A phenylalanine sits in a loop of the target, an IS110 family transposase from Cellvibrionaceae, beside strands that carry both hydrophobic and acidic side chains. The binder that covers this patch is a nanobody. Every structure and effect described here is computed rather than measured, with each comparison resting on how a predicted interface is rated.

Target sequence: MNTTTAAHIDRSERNVGIDIGKSTLDVCIFELDVYLQYPNTTEGIRELIKKLSRYNLTRILVEATGGYERGLVEVCAEKELPVIIVQPT

Starting nanobody: EVQLVESGGGLVQPGGSLTLSCAASGSTSSIRKMAWYRQAPGKKRELVAGIMGKGVTFYMDSVKGRFTISRDNAKNSVYLQMNSLRAEDTAVYYCAALAVIDGIGTFYWGQGTLVTVSS

This is the structural model for those sequences.
């Protein structure tokens, strides 16, 4: 828990929303009003996860897109990231 | 281009309730996510609650169980029901939307509505 000084370490919640497209991942870090886009490919997913691993993630919200989310979700699960999948109704 | 208009702020006693509203207009089909933020004097703006395009919601821990975000797609509006208000909830509340066109994301912000919780 304390790796430097407790008051200096940013433990702020980070909620991430990811819209999964056939060819793109549209990523929002809500607390930082940051938008990022990565290709929906093995390399793009790897770069996205590298980017996200620098944050204290509370949740990664993924809206299902008929299977295009599978690559991202599998990597998030492997890395023990807090992914939550919402299926279309 | 998206315009956001907030309403519903005001003065309320501790333990009271308020409903904030945010109406979106313009290119609303490009909106991917909407959220409420707040900024208390001397503090950084912070996320309060958010809603994804298919209706998934999330909340900061300090408001979970007290605040509810909801959406009316027919009116292109989001709401924040705030119950059991505390002095520390005093802030300017902002509605925000992320719109995405051709891979370019733009954040749009309302002007803010002041919520004051004071006895």
């Amino acid at each position: 828990m304390n790796t430097t000084t407790a008051a200096h370490i940013d433990r702020s919640e980070r909620n991430v929303g990811i819209d999964i497209g056939k060819s793109t991942l549209d990523v929002c870090i809500f607390e930082l009003d940051v938008y990022l886009q990565y290709p929906n490919t093995t390399e793009g997913i790897r770069e996205l996860i590298k980017k996200l691993s620098r944050y204290n993630l509370t949740r990664i919200l993924v809206e299902a897109t008929g299977g295009y989310e599978r690559g991202l979700v599998e990597v998030c699960a492997e890395k023990e990231l807090p992914v939550i999948i919402v299926q279309p109704t | 281009e998206v315009q956001l208009v907030e309403s519903g702020g005001g003065l309320v006693q501790p333990g009271g309730s308020l409903t904030l509203s945010c109406a979106a207009s313009g290119s609303t089909s490009s909106i991917r996510k909407m959220a409420w933020y707040r900024q208390a004097p001397g503090k950084k703006r912070e996320l309060v609650a958010g809603i994804m395009g298919k209706g998934v919601t999330f909340y900061m821990d300090s408001v979970k169980g007290r605040f509810t975000i909801s959406r009316d797609n027919a009116k292109n509006s989001v709401y924040l029901q705030m119950n059991s208000l505390r002095a520390e909830d005093t802030a300017v509340y902002y509605c925000a939307a992320l719109a995405v066109i051709d891979g370019i994301g733009t954040f749009y912000w309302g002007q803010g509505t002041l919520v004051t919780v004071s006895s």

Residues are numbered sequentially along each chain, not by an antibody scheme. The phenylalanine is target Phe30, and the starting design, our first lead, surrounds it with residues from CDR1, CDR2 and the framework.

What happens with F58Q + L98W, which changes CDR2 and CDR3 together? Predicted binding is much weaker. In the current lead, binder Phe58 rests against target Asn15, Phe30 and Leu61, while binder Leu98 meets target Cys28 and Tyr35. The mutant cannot be placed reliably on the target. Losing an aromatic ring at 58 or adding bulk at 98 could each be responsible.

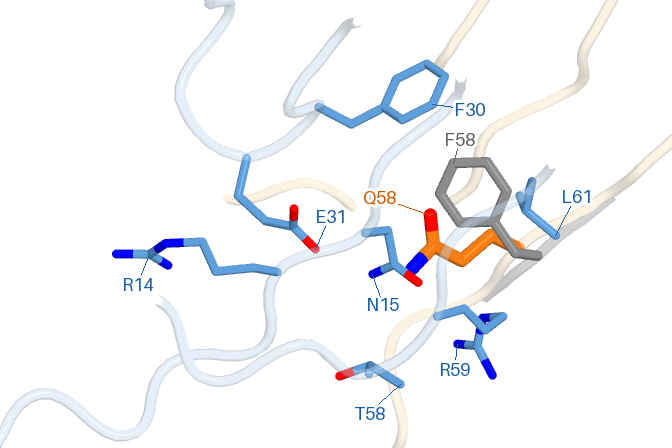
F58Q is laid onto the earlier pose near target Asn15, Phe30 and Leu61, with the old side chain gray, the new one orange and the target blue. The close-ups each come from a single predicted structure, whose polar contacts are dashed; the description keeps to bonds found in a majority of the models.

How does Y59P + F107M compare? Predicted binding is about the same, so the current lead stays. Binder residue 59 loses its backbone hydrogen bond to target Arg59, and Met107 touches target Asp33 without reaching Cys28 and Val34 as the phenylalanine did. The pose shifts, trading CDR1 salt bridges for new packing by binder Arg32 and Met52, which may offset the losses.

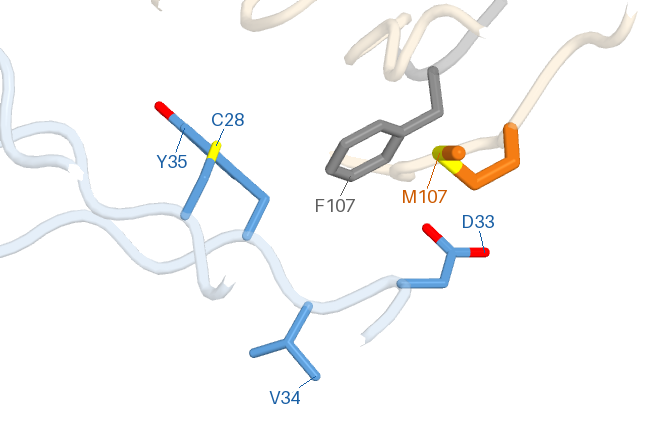
F107M is shown with target Cys28, Asp33, Val34 and Tyr35.

What does G105W do in CDR3? This mutant is expected to be a much weaker binder. Binder Gly105 only grazes target Tyr35, and with tryptophan there the complex has no dependable arrangement. The large ring may be hard to accommodate in this design.

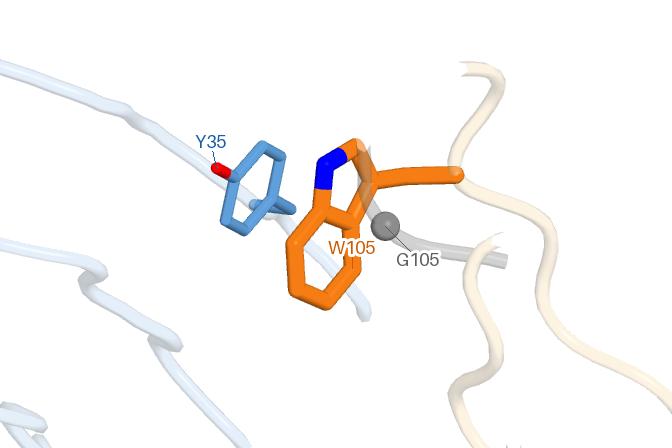
G105W appears beside target Tyr35.

And R32K + G105I, in CDR1 and CDR3? Predicted binding is much stronger, and this becomes the current lead. Binder Arg32 formed salt bridges with target Asp19 and Asp26, whereas Lys32 and Ile105 both lie against target Tyr35. As the pose shifts, binder Lys33 leaves target Asp19 to hydrogen-bond with the backbone of target Phe30 and Leu32, and binder Met52 reaches Asp19. Better packing around the tyrosine is a plausible cause, though neither mutation can take the credit alone.

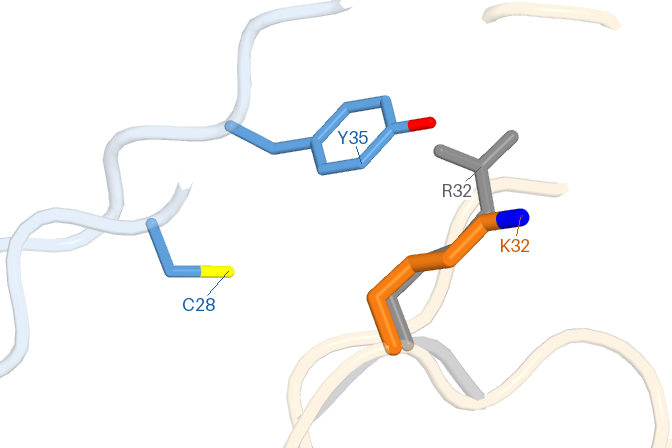
R32K is shown near target Cys28 and Tyr35, with the old binder laid onto the new pose.

What follows from K54Y in CDR2? Predicted binding is weaker. Binder Tyr54 keeps the packing and the backbone hydrogen bond with target Asp19, but lacks the lysine's hydrogen bond to the backbone of target Ile20. It also removes a positive charge that probably suits this acidic corner.

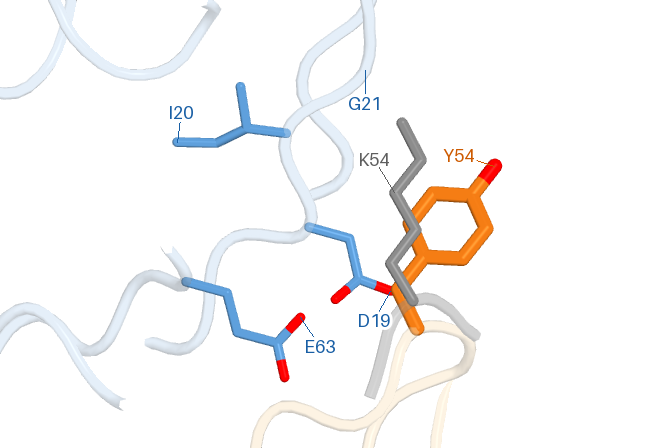
K54Y is drawn with target Asp19, Ile20, Gly21 and Glu63.

Two residues along, how does V56Y fare? It is expected to be a much weaker binder. Binder Val56 nestles against target Leu61, Val62 and Glu63, and the mutant has no trustworthy pose. A tyrosine may simply be too large to lie against that strand.

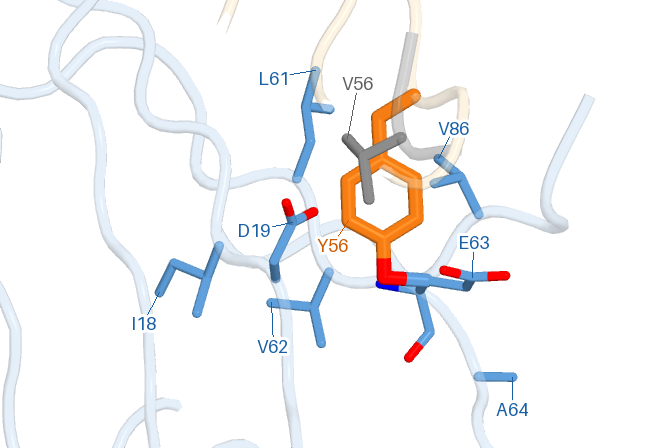
V56Y is shown among target Leu61, Val62, Glu63 and Val86.

What about V56K at the same position? Predicted binding is again much weaker, with no reliable placement. Lysine is flexible, but it brings length and charge to a spot where valine makes compact nonpolar contacts. Having target Glu63 nearby apparently does not compensate.

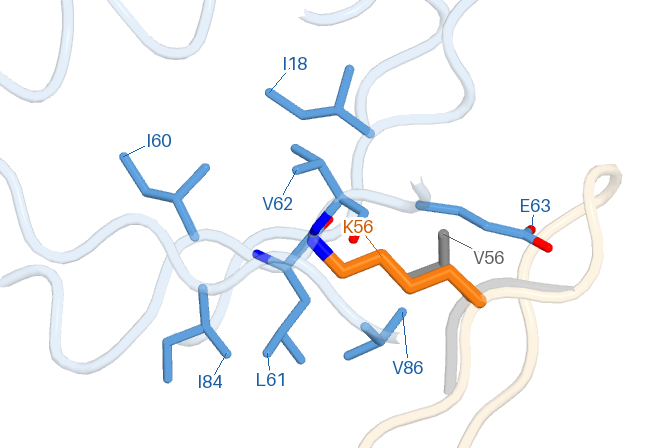
V56K is laid onto the earlier pose beside target Leu61, Val62 and Glu63.

Where does G50D + V56G leave the design? The mutant is expected to bind much more weakly, and its position on the target is uncertain. Binder Gly50 lies just within reach of target Phe30, so aspartate could push a charge against that ring, while glycine at 56 removes the valine's packing surface. Either mutation might be enough.

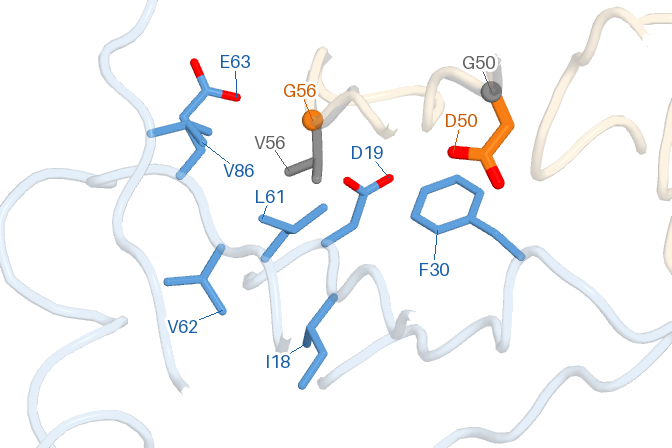
G50D + V56G is laid onto the earlier pose near target Phe30, Leu61, Val62 and Glu63.

Back in CDR3, what is the effect of F107T? Predicted binding is stronger, making this the current lead. Binder Phe107 merely leaned on target Asp33, whereas Thr107 forms a hydrogen bond with it. A small hydroxyl-bearing side chain is probably a better partner for a carboxylate, even though binder Leu98 loses contact with target Tyr35.

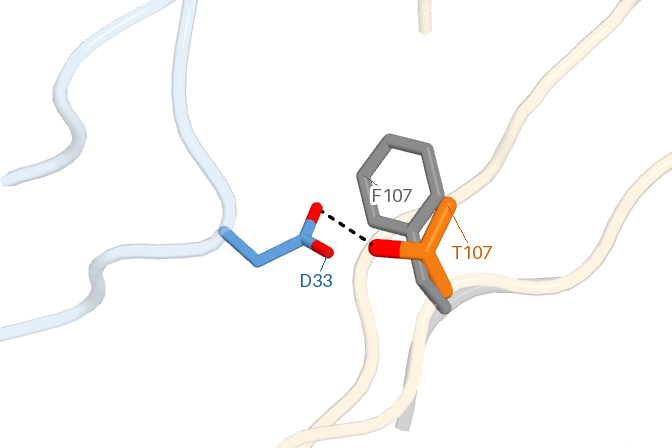
F107T is shown next to target Asp33.

What if that position changes again, with T107I? This is expected to be a weaker binder. Isoleucine branches like threonine and still touches target Asp33, but its side chain cannot form the hydrogen bond. The comparison supports the idea that the hydroxyl matters, and Thr107 stays.

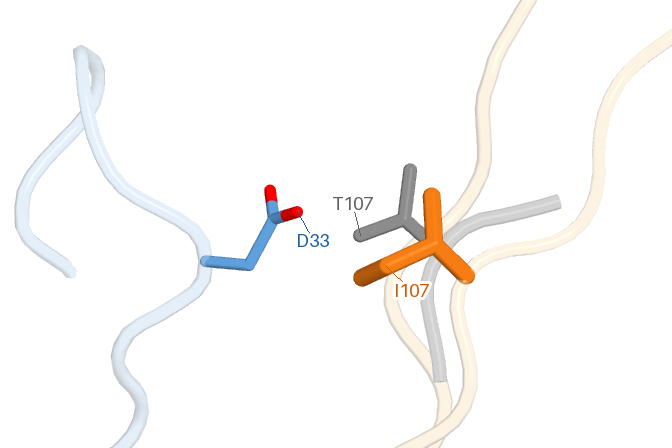
T107I is drawn with target Asp33.

Does T57A in CDR2 make a difference? Predicted binding is stronger, and the mutant becomes the current lead. Both threonine and alanine only brush target Leu61. The one change elsewhere brings binder Lys64 near target Arg59, a normally unfavorable pairing of like charges, so the contacts do not explain the gain.

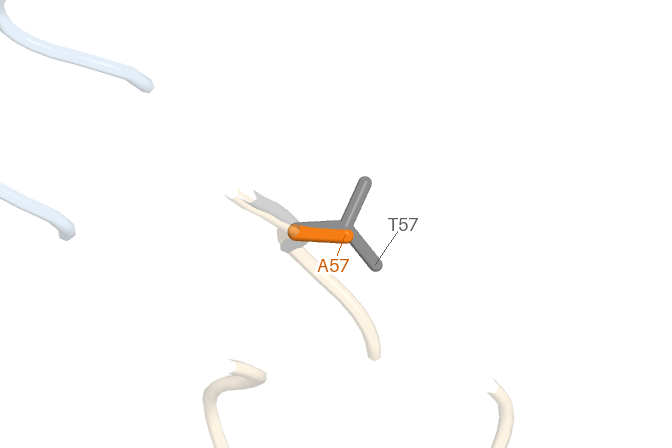
T57A is shown with no target residue close enough to be drawn.

How do two histidines, M52H + K54H, perform? Predicted binding is much weaker. Binder Met52 spans target Gly17, Ile18, Asp19, Cys28 and Phe30; in a shifted pose, His52 exchanges Asp19 for Asp26, hydrogen-bonding to its backbone. Binder His54 still bonds to target Asp19 but loses Ile20 and Glu63, and binder Gly53 gives up its backbone bond to Asp19. The loop's fit around that aspartate seems disturbed, by one mutation or both.

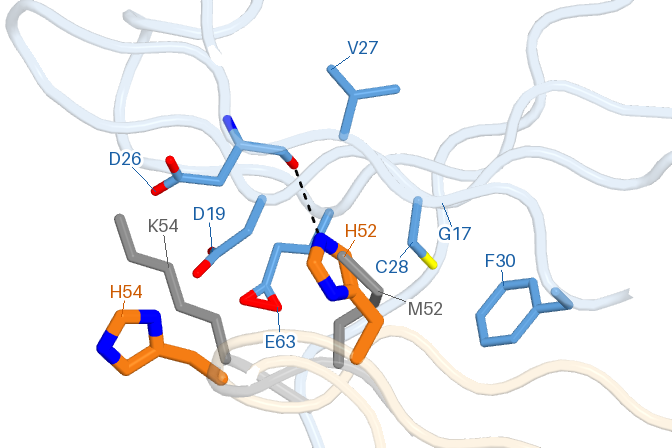
M52H + K54H is shown with target Asp19, Asp26, Cys28, Phe30 and Glu63.

What comes of adding a hydroxyl with F58Y? Predicted binding is essentially unchanged, and the current lead keeps Phe58. Tyrosine covers the same target residues, Asn15, Phe30 and Leu61, suggesting that the shared ring does the work. New hydrogen bonds from the backbone of binder Gly55 and Ile69 to target Thr89 bring no evident benefit.

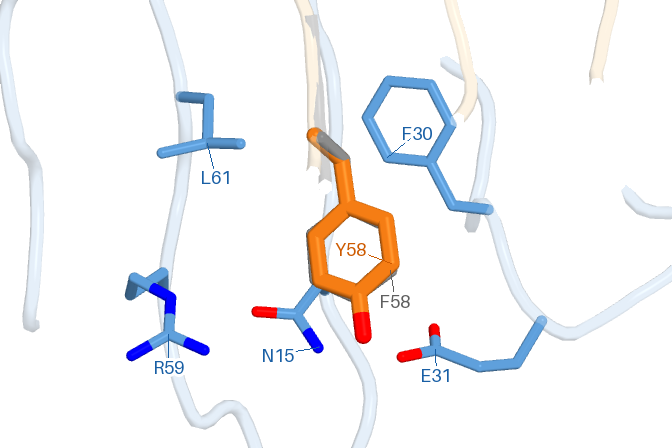
F58Y appears beside target Asn15, Phe30 and Leu61.

How does I105W play out in this background? The mutant is expected to be a weaker binder. Binder Trp105 retains contact with target Tyr35 and adds a hydrogen bond to the backbone of target Asp33, so the contacts alone do not account for the drop. Tryptophan has now trailed both glycine and isoleucine here, perhaps because of its bulk.

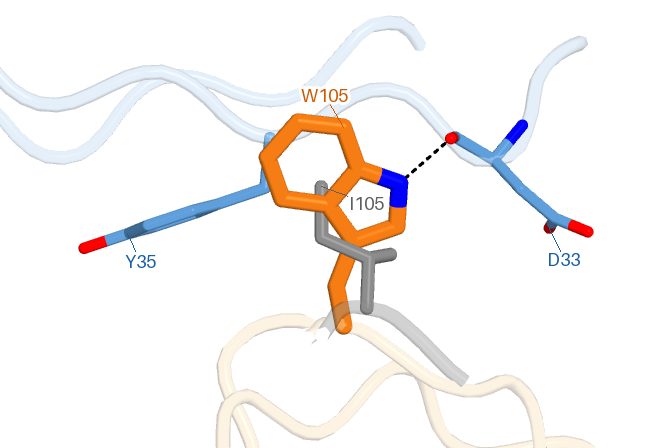
I105W is drawn with target Asp33 and Tyr35.

What does F58V bring? Predicted binding is much weaker. Valine still reaches target Asn15, Phe30 and Leu61, but presumably covers them less fully than a ring. Binder Lys33 also abandons its hydrogen bonds to the backbone of target Ile29, Phe30 and Leu32, instead resting on Phe30 and forming a salt bridge with target Asp33.

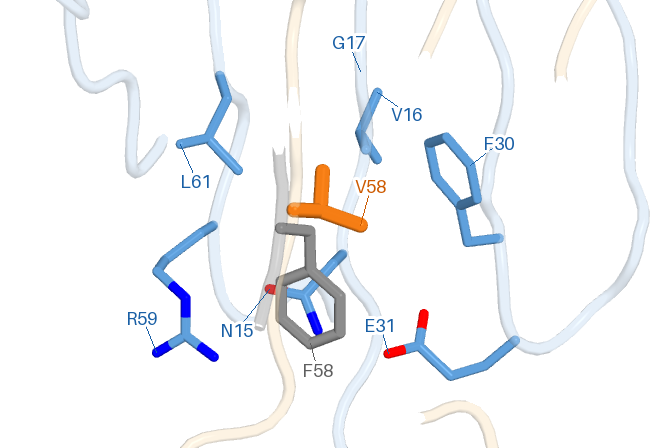
F58V is shown near target Asn15, Phe30 and Leu61.

And with one more carbon, in F58I? Predicted binding is weaker than the current lead's, though the drop is smaller than with valine. Binder Ile58 meets target Asn15 and Phe30 but not Leu61, and binder Lys33 again swaps its bonds to the target backbone for the salt bridge. These branched side chains seem poor substitutes for a flat ring.

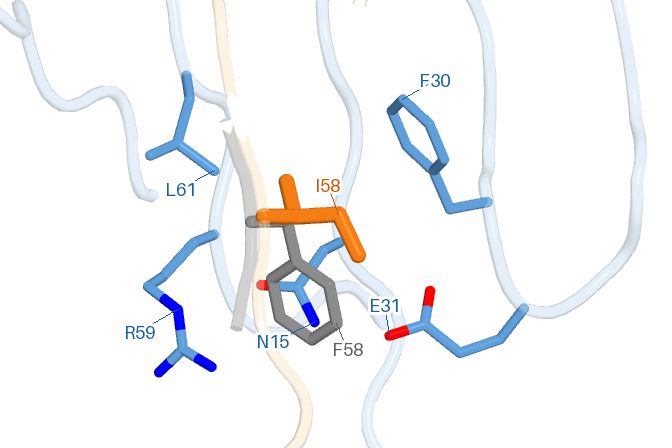
F58I is drawn with target Asn15, Phe30 and Leu61.

What about a pair of leucines, M52L + F58L? The result is expected to be a weaker binder. Both positions keep their target neighbors, although the salt bridge from binder Asp61 to target Arg59 disappears. Touching the same residues need not mean fitting them equally well, but the effects of the two mutations cannot be separated.

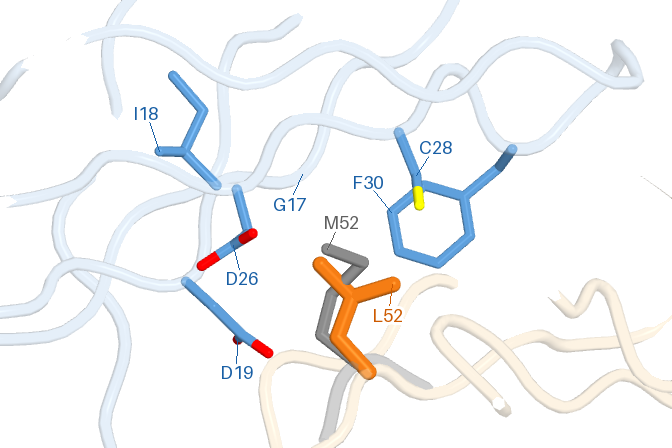
M52L is shown among target Gly17, Ile18, Asp19, Cys28 and Phe30.

How does K54D + F58L turn out? Predicted binding is much weaker. Binder Leu58 keeps the ring's neighbors, while Asp54 places a negative charge beside target Asp19 and Glu63 and loses the bond to Ile20. Binder Met52 and Gly53 also let go of Asp19, and binder Asp61 loses its salt bridge. Since the previous mutant shares F58L and suffers less, charge repulsion is a likely contributor.

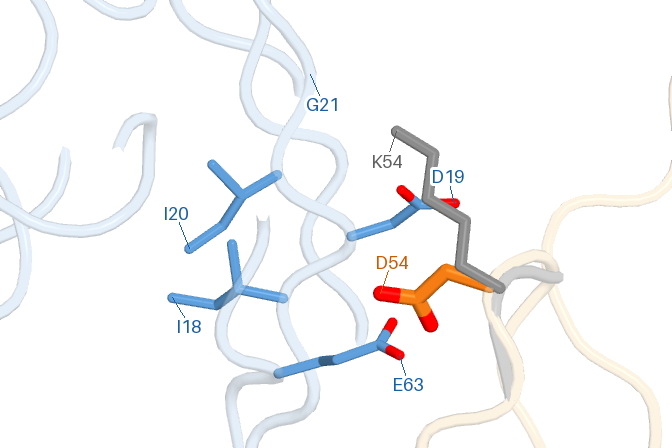
K54D appears with target Asp19, Ile20 and Glu63.

What happens when G50Y puts a ring at the start of CDR2? This mutant is expected to be a much weaker binder. Where glycine hardly met target Phe30, tyrosine presses on Cys28 and Phe30 and hydrogen-bonds to the Cys28 backbone. However, binder Lys33 loses its bonds to the backbone of target Ile29, Phe30 and Leu32, suggesting that the new contacts displace more valuable ones.

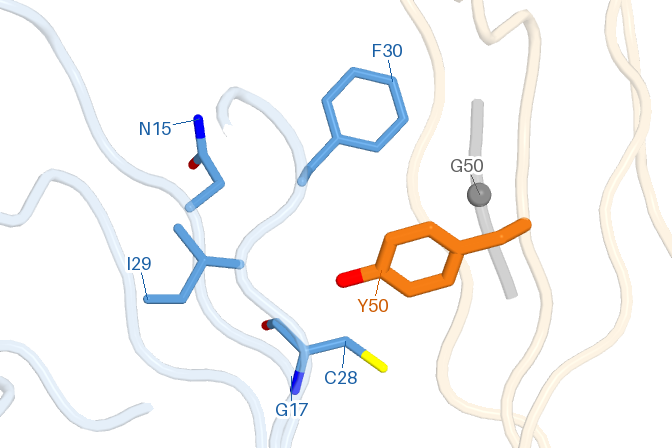
G50Y is shown beside target Cys28, Ile29 and Phe30.

The best design of the series carries R32K + T57A + G105I + F107T. It is expected to be a much stronger binder than the start, and its interface is predicted with confidence.

Final nanobody: EVQLVESGGGLVQPGGSLTLSCAASGSTSSIKKMAWYRQAPGKKRELVAGIMGKGVAFYMDSVKGRFTISRDNAKNSVYLQMNSLRAEDTAVYYCAALAVIDGIITTYWGQGTLVTVSS

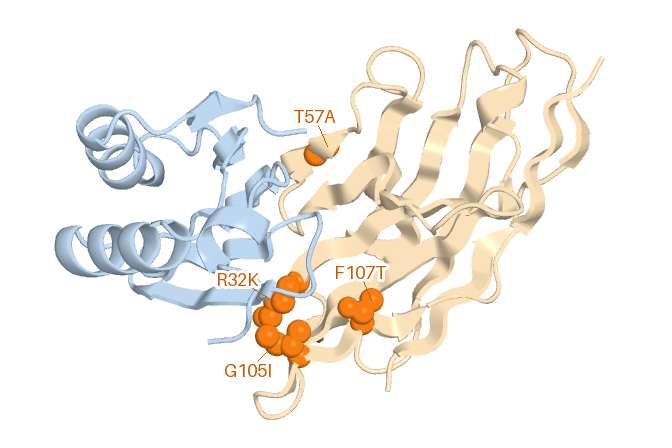
The whole final complex is shown with the target pale blue, the binder pale orange and the side chains that differ from the start as orange spheres.

The predictions favor a binder that covers target Phe30 and the neighboring strands with closely fitted hydrophobic side chains. That means an aromatic ring at binder position 58, either phenylalanine or tyrosine, and a compact valine at 56. Methionine at 52 belongs to the same surface, although its replacements appear only alongside other mutations. Binder Lys32, Val100 and Ile105 gather around target Tyr35, with the mutations at 32 and 105 supported as a pair.

Around this core, the favored polar contacts are specific: binder Lys33 bonding to the target backbone around Phe30, binder Lys54 beside target Asp19 and Glu63, and binder Thr107 offering a hydroxyl to target Asp33. Alanine is preferred to threonine at 57 for reasons that remain unclear. The predictions argue against tyrosine at 50 or 54, tryptophan at 105, large or charged residues at 56, aliphatic replacements for the ring at 58 and, probably, a negative charge at 54.